# Side-chain changes in a nanobody against a CheX-like protein

The binder covers a largely helical, methionine-rich surface and an adjoining loop on the target, a chemotaxis phosphatase CheX-like domain-containing protein from Bacillota.

Target sequence: MDVKMVAPFVDAFFEILLQYGFSKVKRGNLSLKDKLLATNEVTAFIGLSEDIRGIVAFSMNQETAKGIASMMMMGVPVEEFDEMAQSAISEMANMVTGCASIGLEQNGLSVQISPPTLIVGNNVRGRLSRVKTLVVEVLTEVGMVEINVGLEM

Starting nanobody (VHH) sequence: QVQLVESGGGLVQAGGSLRLSCAASGYISSIIIAGWFRQAPGKEREGVAAMRIEKGTILYADSVKGRFTISRDKGKNTVYLQMDSLKPEDTATYYCAARIQISGYRPMTQWGQGTQVTVSS

The predicted pose of the binder on its target:
Amino acid sequence: MDVKMVAPFVDAFFEILLQYGFSKVKRGNLSLKDKLLATNEVTAFIGLSEDIRGIVAFSMNQETAKGIASMMMMGVPVEEFDEMAQSAISEMANMVTGCASIGLEQNGLSVQISPPTLIVGNNVRGRLSRVKTLVVEVLTEVGMVEINVGLEM
Amino acid sequence: QVQLVESGGGLVQAGGSLRLSCAASGYISSIIIAGWFRQAPGKEREGVAAMRIEKGTILYADSVKGRFTISRDKGKNTVYLQMDSLKPEDTATYYCAARIQISGYRPMTQWGQGTQVTVSS
């Protein structure tokens, strides 16, 4: 897994969160994990295909997810992680991945993204394809989001 | 530029109703979210309701769910807050707000000047 494949997703995530009104977004730890993905309470998965294949996932605890959904709605509080809040996280994941994929396509690669899949639960584990997963922590005003990238060409 | 003007505030007895209006003018096509916020004396401003203009998605704070309704009149560029079953704790200055998105610029939030709502017991 090439670290260069992570940067477009991290950059897109920063840009999208700034558009929601976040002002204190920064990169935290970077780690490389085996093919097993361990999720937090809320995880949005998006598949990539064609020239670049694999999964990108955005994983966070429920309070962080509600904070992001709230910021997407001008800060109106989100008390329950209901259908509106779940849709907001899926929309965020889709926008970030779409933005990142445009950058990848500028290098002449054909990239297609899937609709997001949202999983809500604790300690859900999944197996990405044959590559190790790169995990980037992103620290925000409402908590930490892990960007998980398991992509191959 | 967007301008927001609230109206409809006043004094009402507990259990009563009021309807707030927020008239938008200027570059209104740039508004992507409209919402209502309130601030009671000595407290921080809090969000009450918001609506995405294009999708129509609505979010309410739990404290007002079932009692307040946000709506929009497309023809009049006006957003409303219907407040039913009012309680003394709803007493606050109510503000209209809009999230503005213009291509090439950072999103910003535009605020109205506020309208007072007082609910007596």

Numbering is sequential along each chain and follows no antibody scheme. All structures and outcomes are computed predictions, not laboratory measurements.

In the starting design, binder Ile33, Phe37 and Arg99 surround target Met74, while binder Ala50, Arg52 and Leu59 meet target Met73. Binder Arg52 and Lys55 form salt bridges with target Glu91. Each variant changes the binder, starting from the best design so far.

## 1. Ile33 to Val

Following the change of Ile33 to Val in CDR1, predicted binding is greatly enhanced. The shorter side chain still rests against target Met74, and binder Arg52 gains contacts with target Met72 and Glu91, including a hydrogen bond to the Met72 backbone. Removing a methyl group may let the neighbouring CDR2 settle closer. Val33 is carried forward.

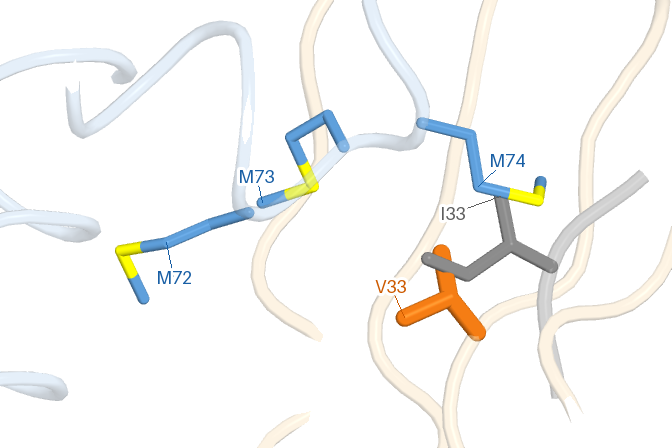
Ile33 to Val beside target Met72, Met73 and Met74, with the old side chain gray, the new one orange and target residues blue. Only one of the repeated predictions is pictured each time, with dashes for its possible hydrogen bonds; the text goes by what most predictions agree on, which may be fewer bonds.

## 2. Ile58 to Thr, Ser103 to Ala

Carrying Ile58 to Thr in CDR2 and Ser103 to Ala in CDR3, the binder is predicted to bind far worse than the best design so far. Before and after, position 58 only grazes target Met73 and Met84, and position 103 has no stable partner. Binder Arg52, Lys55 and Thr57 lose contacts, suggesting a disturbed CDR2, but neither change can be singled out.

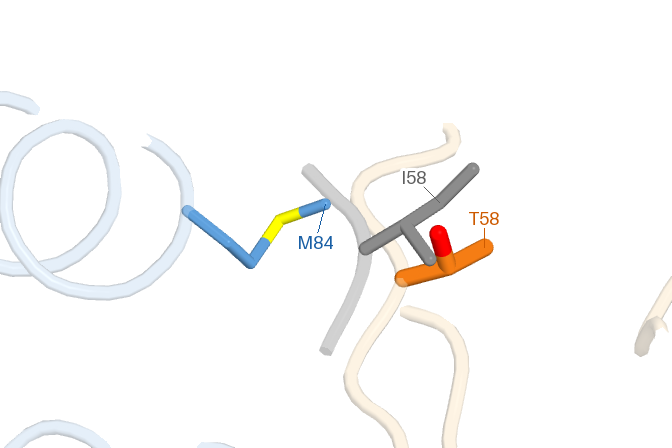
Ile58 to Thr near target Met84.

## 3. Arg52 to Asp

Changing Arg52 to Asp in CDR2 gives far worse computed binding than the best design so far. Arginine lies along target Met72 and Met73, bonds to the Met72 backbone and pairs with Glu91, whereas aspartate merely brushes Met73. Binder Thr57 and Leu59 also lose contacts. The penalty probably reflects giving up these interactions with nothing in return.

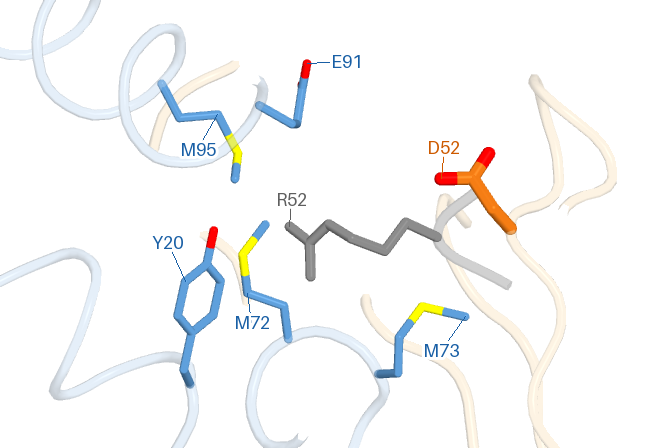
Arg52 to Asp with target Tyr20, Met72, Met73, Glu91 and Met95.

## 4. Ser29 to Pro

Ser29 to Pro in CDR1 is expected to lower affinity. Neither residue engages the target steadily, so direct contacts do not explain the result. Elsewhere, binder Phe37 and Arg99 gain interactions while Thr57 and Leu59 lose some, perhaps because proline constrains the loop backbone.

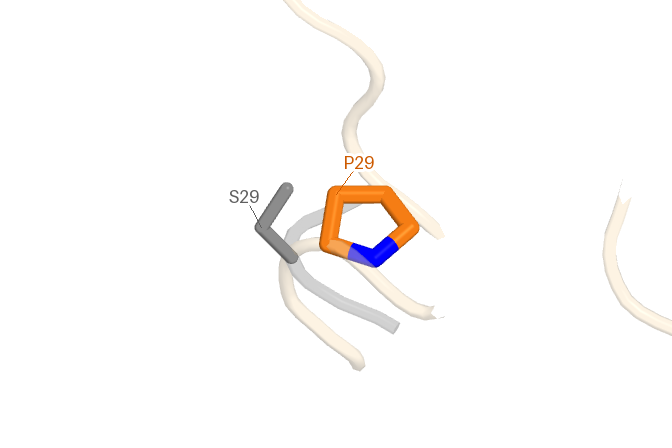
Ser29 to Pro, with no target residue near enough to draw.

## 5. Arg52 to Ile, Leu59 to Tyr

Here Arg52 to Ile and Leu59 to Tyr, both in CDR2, sharply lower modelled binding. Isoleucine still touches target Met73 but cannot supply the salt bridge or hydrogen bond. Tyrosine retains target Met73, Val78 and Met84 and loses Ala85. Binder Thr57 also loses its hydrogen bond to target Glu91, and new CDR1 contacts with target Gln19 and Tyr20 apparently do not compensate.

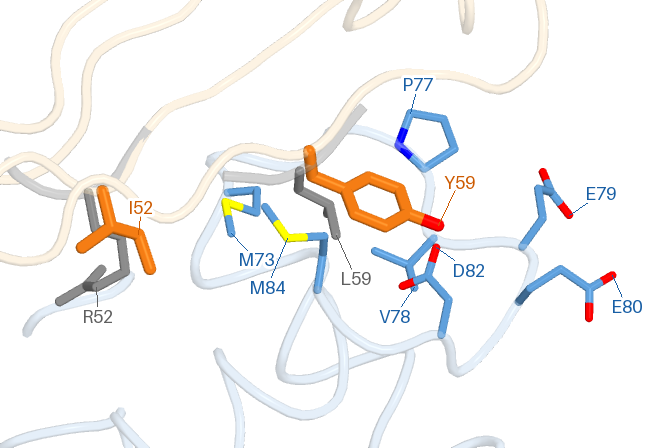
Leu59 to Tyr and Arg52 to Ile, with target residues including Met73, Val78 and Met84.

## 6. Thr57 to Ser

Following the change of Thr57 to Ser in CDR2, predicted binding is greatly reduced. Serine preserves the hydrogen bond to target Glu91 but not the packing against Met73, Ser87 and Ala88. Binder Arg52 and Leu59 lose contacts too. The threonine methyl group thus appears to help seat this loop.

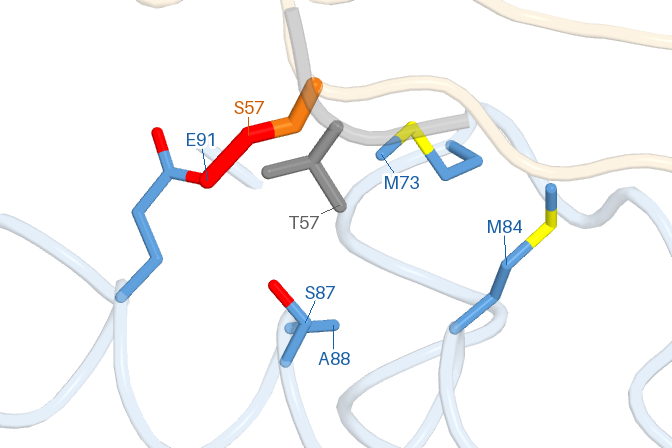
Thr57 to Ser among target Met73, Met84, Ser87, Ala88 and Glu91.

## 7. Leu59 to Tyr

Carrying Leu59 to Tyr alone, the binder is predicted to bind far worse than the best design so far. Leucine nestles among target Met73, Val78, Met84 and Ala85. With tyrosine, the binder adopts a different pose, and the ring meets target Gly75 and Val76. The original hydrophobic site probably accommodates a long, polar-tipped ring poorly.

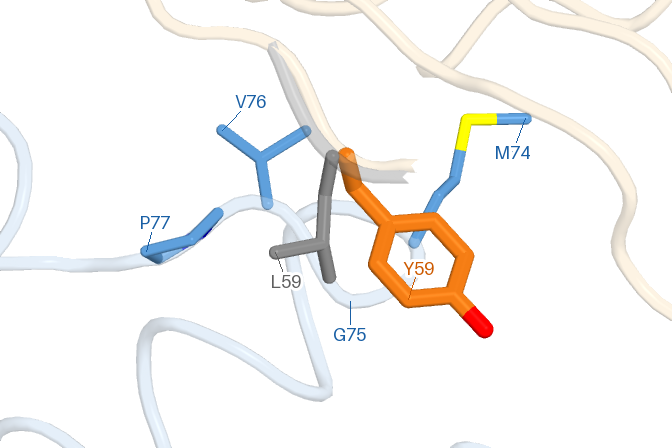
Leu59 to Tyr near target Met74, Gly75, Val76 and Pro77, with the old binder superposed on the new pose.

## 8. Arg52 to Asp, Ile100 to Leu, Pro107 to Phe

Combining Arg52 to Asp with Ile100 to Leu and Pro107 to Phe in CDR3 gives better computed binding than the best design so far. Where proline touches only target Gln19, phenylalanine also reaches Tyr20 and Met95, and its backbone hydrogen-bonds to Gln19. Position 100 has no stable contact either way. Binder Asp52 again forfeits the arginine interactions, while Lys55 gains a hydrogen bond to target Ser87.

Because Arg52 to Asp is harmful alone, the CDR3 changes appear to offset it. New aromatic packing is a plausible reason, although no variant isolates Pro107 to Phe. All three changes are carried forward.

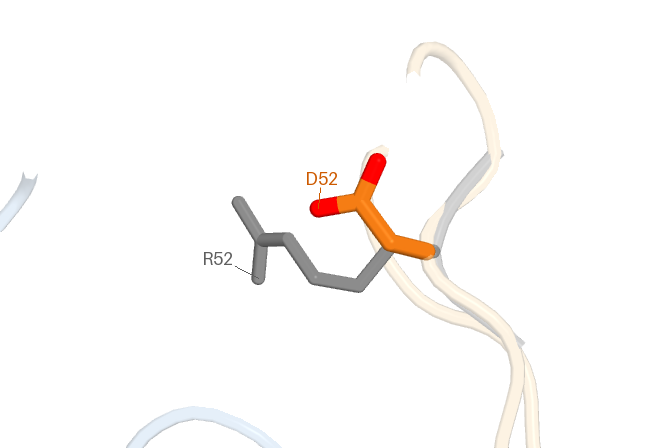
Arg52 to Asp, with the old binder superposed on the new pose and no target residue near enough to draw.

## 9. Gly35 to Phe, Phe107 to Tyr

Gly35 to Phe in CDR1, together with Phe107 to Tyr, is expected to lower affinity greatly. The variant cannot be placed reliably on the target, so its contacts are unknown. A ring replacing the glycine that skims target Met74 could cause crowding, as could a hydroxyl near target Tyr20 and Met95.

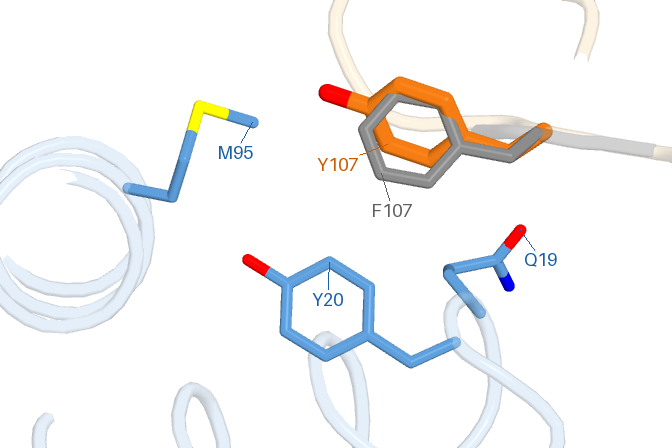
Phe107 to Tyr beside target Gln19, Tyr20 and Met95, with the variant superposed on the earlier pose.

## 10. Val33 to Leu, Tyr105 to Phe

Here Val33 to Leu and, in CDR3, Tyr105 to Phe keep modelled binding about steady. Leucine touches target Met73 and Met74 as valine does. Phenylalanine covers the same patch as tyrosine, target Ile16, Met95, Gly98, Cys99 and Ile102, without the hydrogen bond to the Cys99 backbone. Preserved packing may explain the tolerance. Neither change is retained.

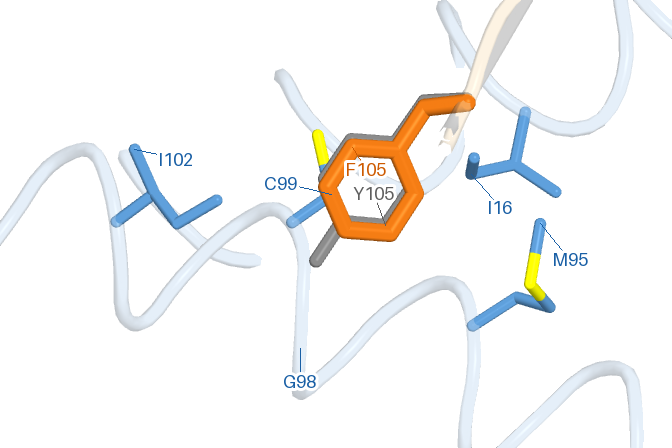
Tyr105 to Phe with target Ile16, Met95, Gly98, Cys99 and Ile102.

## 11. Gly104 to Gln, Thr109 to Asp

Following the CDR3 changes Gly104 to Gln and Thr109 to Asp, predicted binding is enhanced. Position 104 remains at the fringe of target Met95. Aspartate lies against target Met74, which threonine only grazes, while binder Ala97 loses its packing there. These small shifts do not clearly explain the gain. Both changes are carried forward.

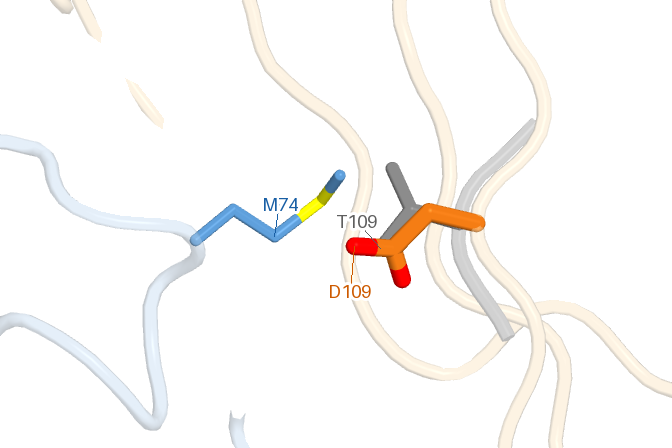
Thr109 to Asp beside target Met74.

## 12. Tyr105 to Leu

Carrying Tyr105 to Leu, the binder is predicted to bind worse than the best design so far. Leucine keeps target Ile16 and Cys99 and adds Ala12 and Glu15, but leaves Met95, Gly98 and Ile102. The tyrosine hydrogen bond, now to the target Gly98 backbone, also disappears. A branched side chain seems to span this patch less well than a flat ring.

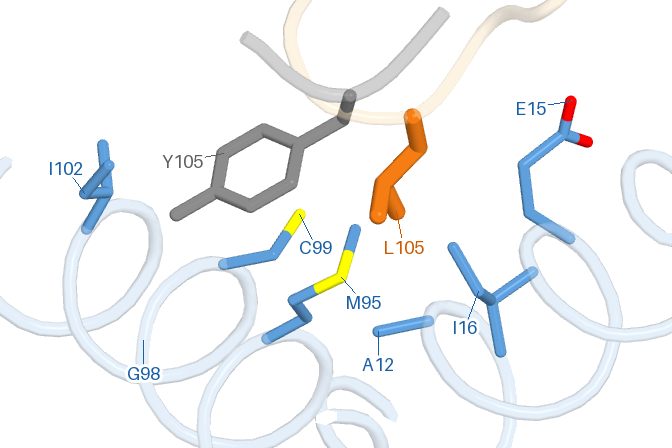
Tyr105 to Leu with target Ala12, Glu15, Ile16, Met95, Gly98, Cys99 and Ile102.

## 13. Tyr105 to Phe

Changing only Tyr105 to Phe gives computed binding roughly equivalent to the best design so far. The ring keeps its packing partners and loses the hydrogen bond to target Gly98, which suggests that the hydroxyl is dispensable. Tyrosine stays in the design.

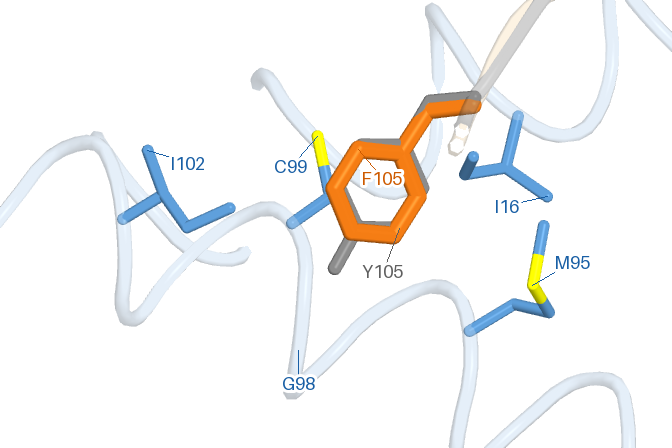
Tyr105 to Phe beside target Ile16, Met95, Gly98, Cys99 and Ile102.

## 14. Val33 to Gln, Ser103 to Gly, Phe107 to Leu

Val33 to Gln, Ser103 to Gly and Phe107 to Leu are together expected to lower affinity. Glutamine keeps target Met74 but trades Met73 for a hydrogen bond to the Met72 backbone. Position 103 still lacks a stable partner. Leucine touches target Gln19 and Tyr20 but loses Met95 and the hydrogen bond to Gln19. Reduced hydrophobic contact at position 33 or 107 could be responsible.

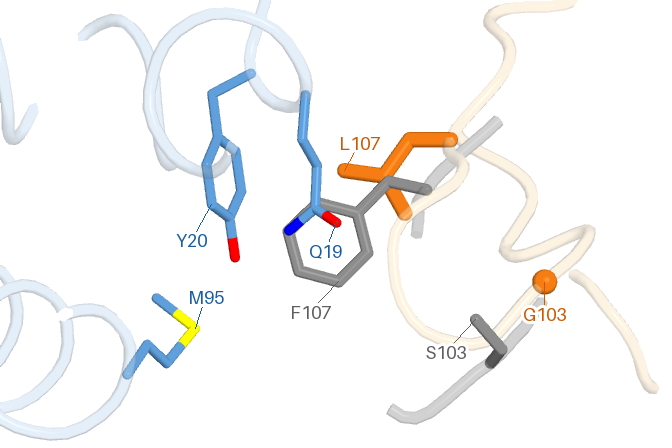
Phe107 to Leu and Ser103 to Gly with target Gln19, Tyr20 and Met95.

## 15. Tyr105 to Trp

Here Tyr105 to Trp keeps modelled binding about level. The indole covers the same target residues without the hydrogen bond to Gly98. The patch seems to accept a larger ring without rewarding it, and tyrosine is retained.

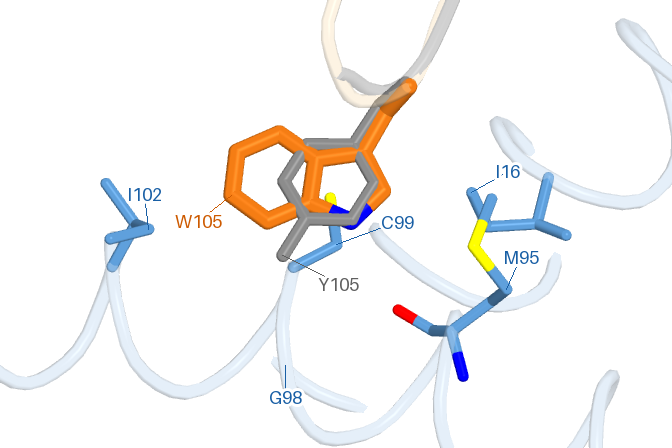
Tyr105 to Trp with target Ile16, Met95, Gly98, Cys99 and Ile102.

## 16. Ala97 to Trp, Tyr105 to Val, Phe107 to Leu

Following the CDR3 changes Ala97 to Trp, Tyr105 to Val and Phe107 to Leu, predicted binding is reduced. Tryptophan reaches target Met73 and Met74, where alanine only skims the latter. Valine gains a backbone hydrogen bond to target Gln19 but gives up Ile16, Met95 and Gly98. Leucine loses packing against target Gln19. Removing both rings may outweigh the additions, although the effects are not separated.

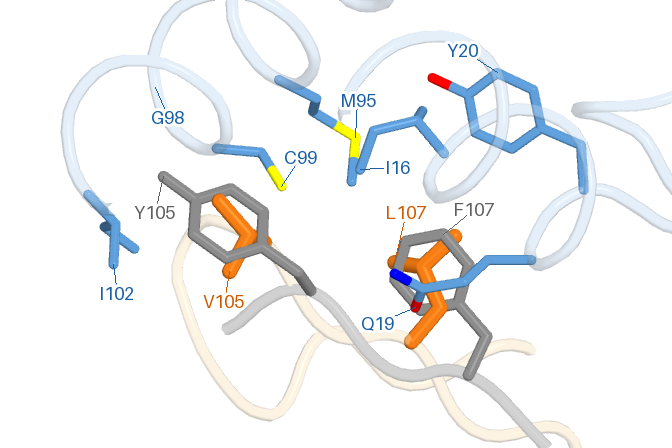
Tyr105 to Val and Phe107 to Leu with target residues including Ile16, Gln19, Tyr20 and Met95.

## Final design and target preferences

The best design overall is variant 11, with far better predicted binding than the start and a confidently modelled interface. It carries Ile33 to Val, Arg52 to Asp, Ile100 to Leu, Gly104 to Gln, Pro107 to Phe and Thr109 to Asp.

Final sequence: QVQLVESGGGLVQAGGSLRLSCAASGYISSIIVAGWFRQAPGKEREGVAAMDIEKGTILYADSVKGRFTISRDKGKNTVYLQMDSLKPEDTATYYCAARLQISQYRFMDQWGQGTQVTVSS

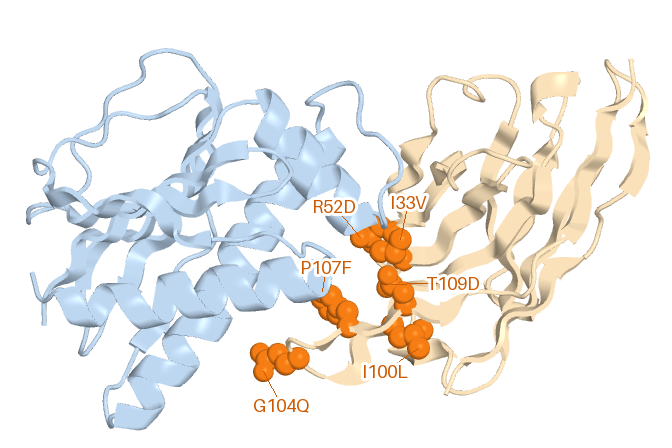
The final complex, with the target pale blue, the binder pale orange and side chains that differ from the start as orange spheres.

The predictions favor aromatic CDR3 residues against the target helices. Binder position 105 accepts Tyr, Phe or Trp over the patch around target Gly98. Phe107 appears well suited to target Gln19, Tyr20 and Met95, though that evidence comes from combined changes. Binder Arg99 adds hydrogen bonds to the target backbone, and Arg106 pairs with target Glu15.

Around target Met73, Met74 and Met84, the predictions favor compact, branched binder side chains: Val33 (with Leu apparently tolerated), Thr57 and Leu59. Binder Phe37 and Ala50 extend this packing, and Lys55 supplies a positive charge opposite target Glu91.

In the binder, the predictions argue against an aliphatic residue at 105, tyrosine at 59, serine at 57, proline at 29, and removing Arg52 without compensating changes elsewhere.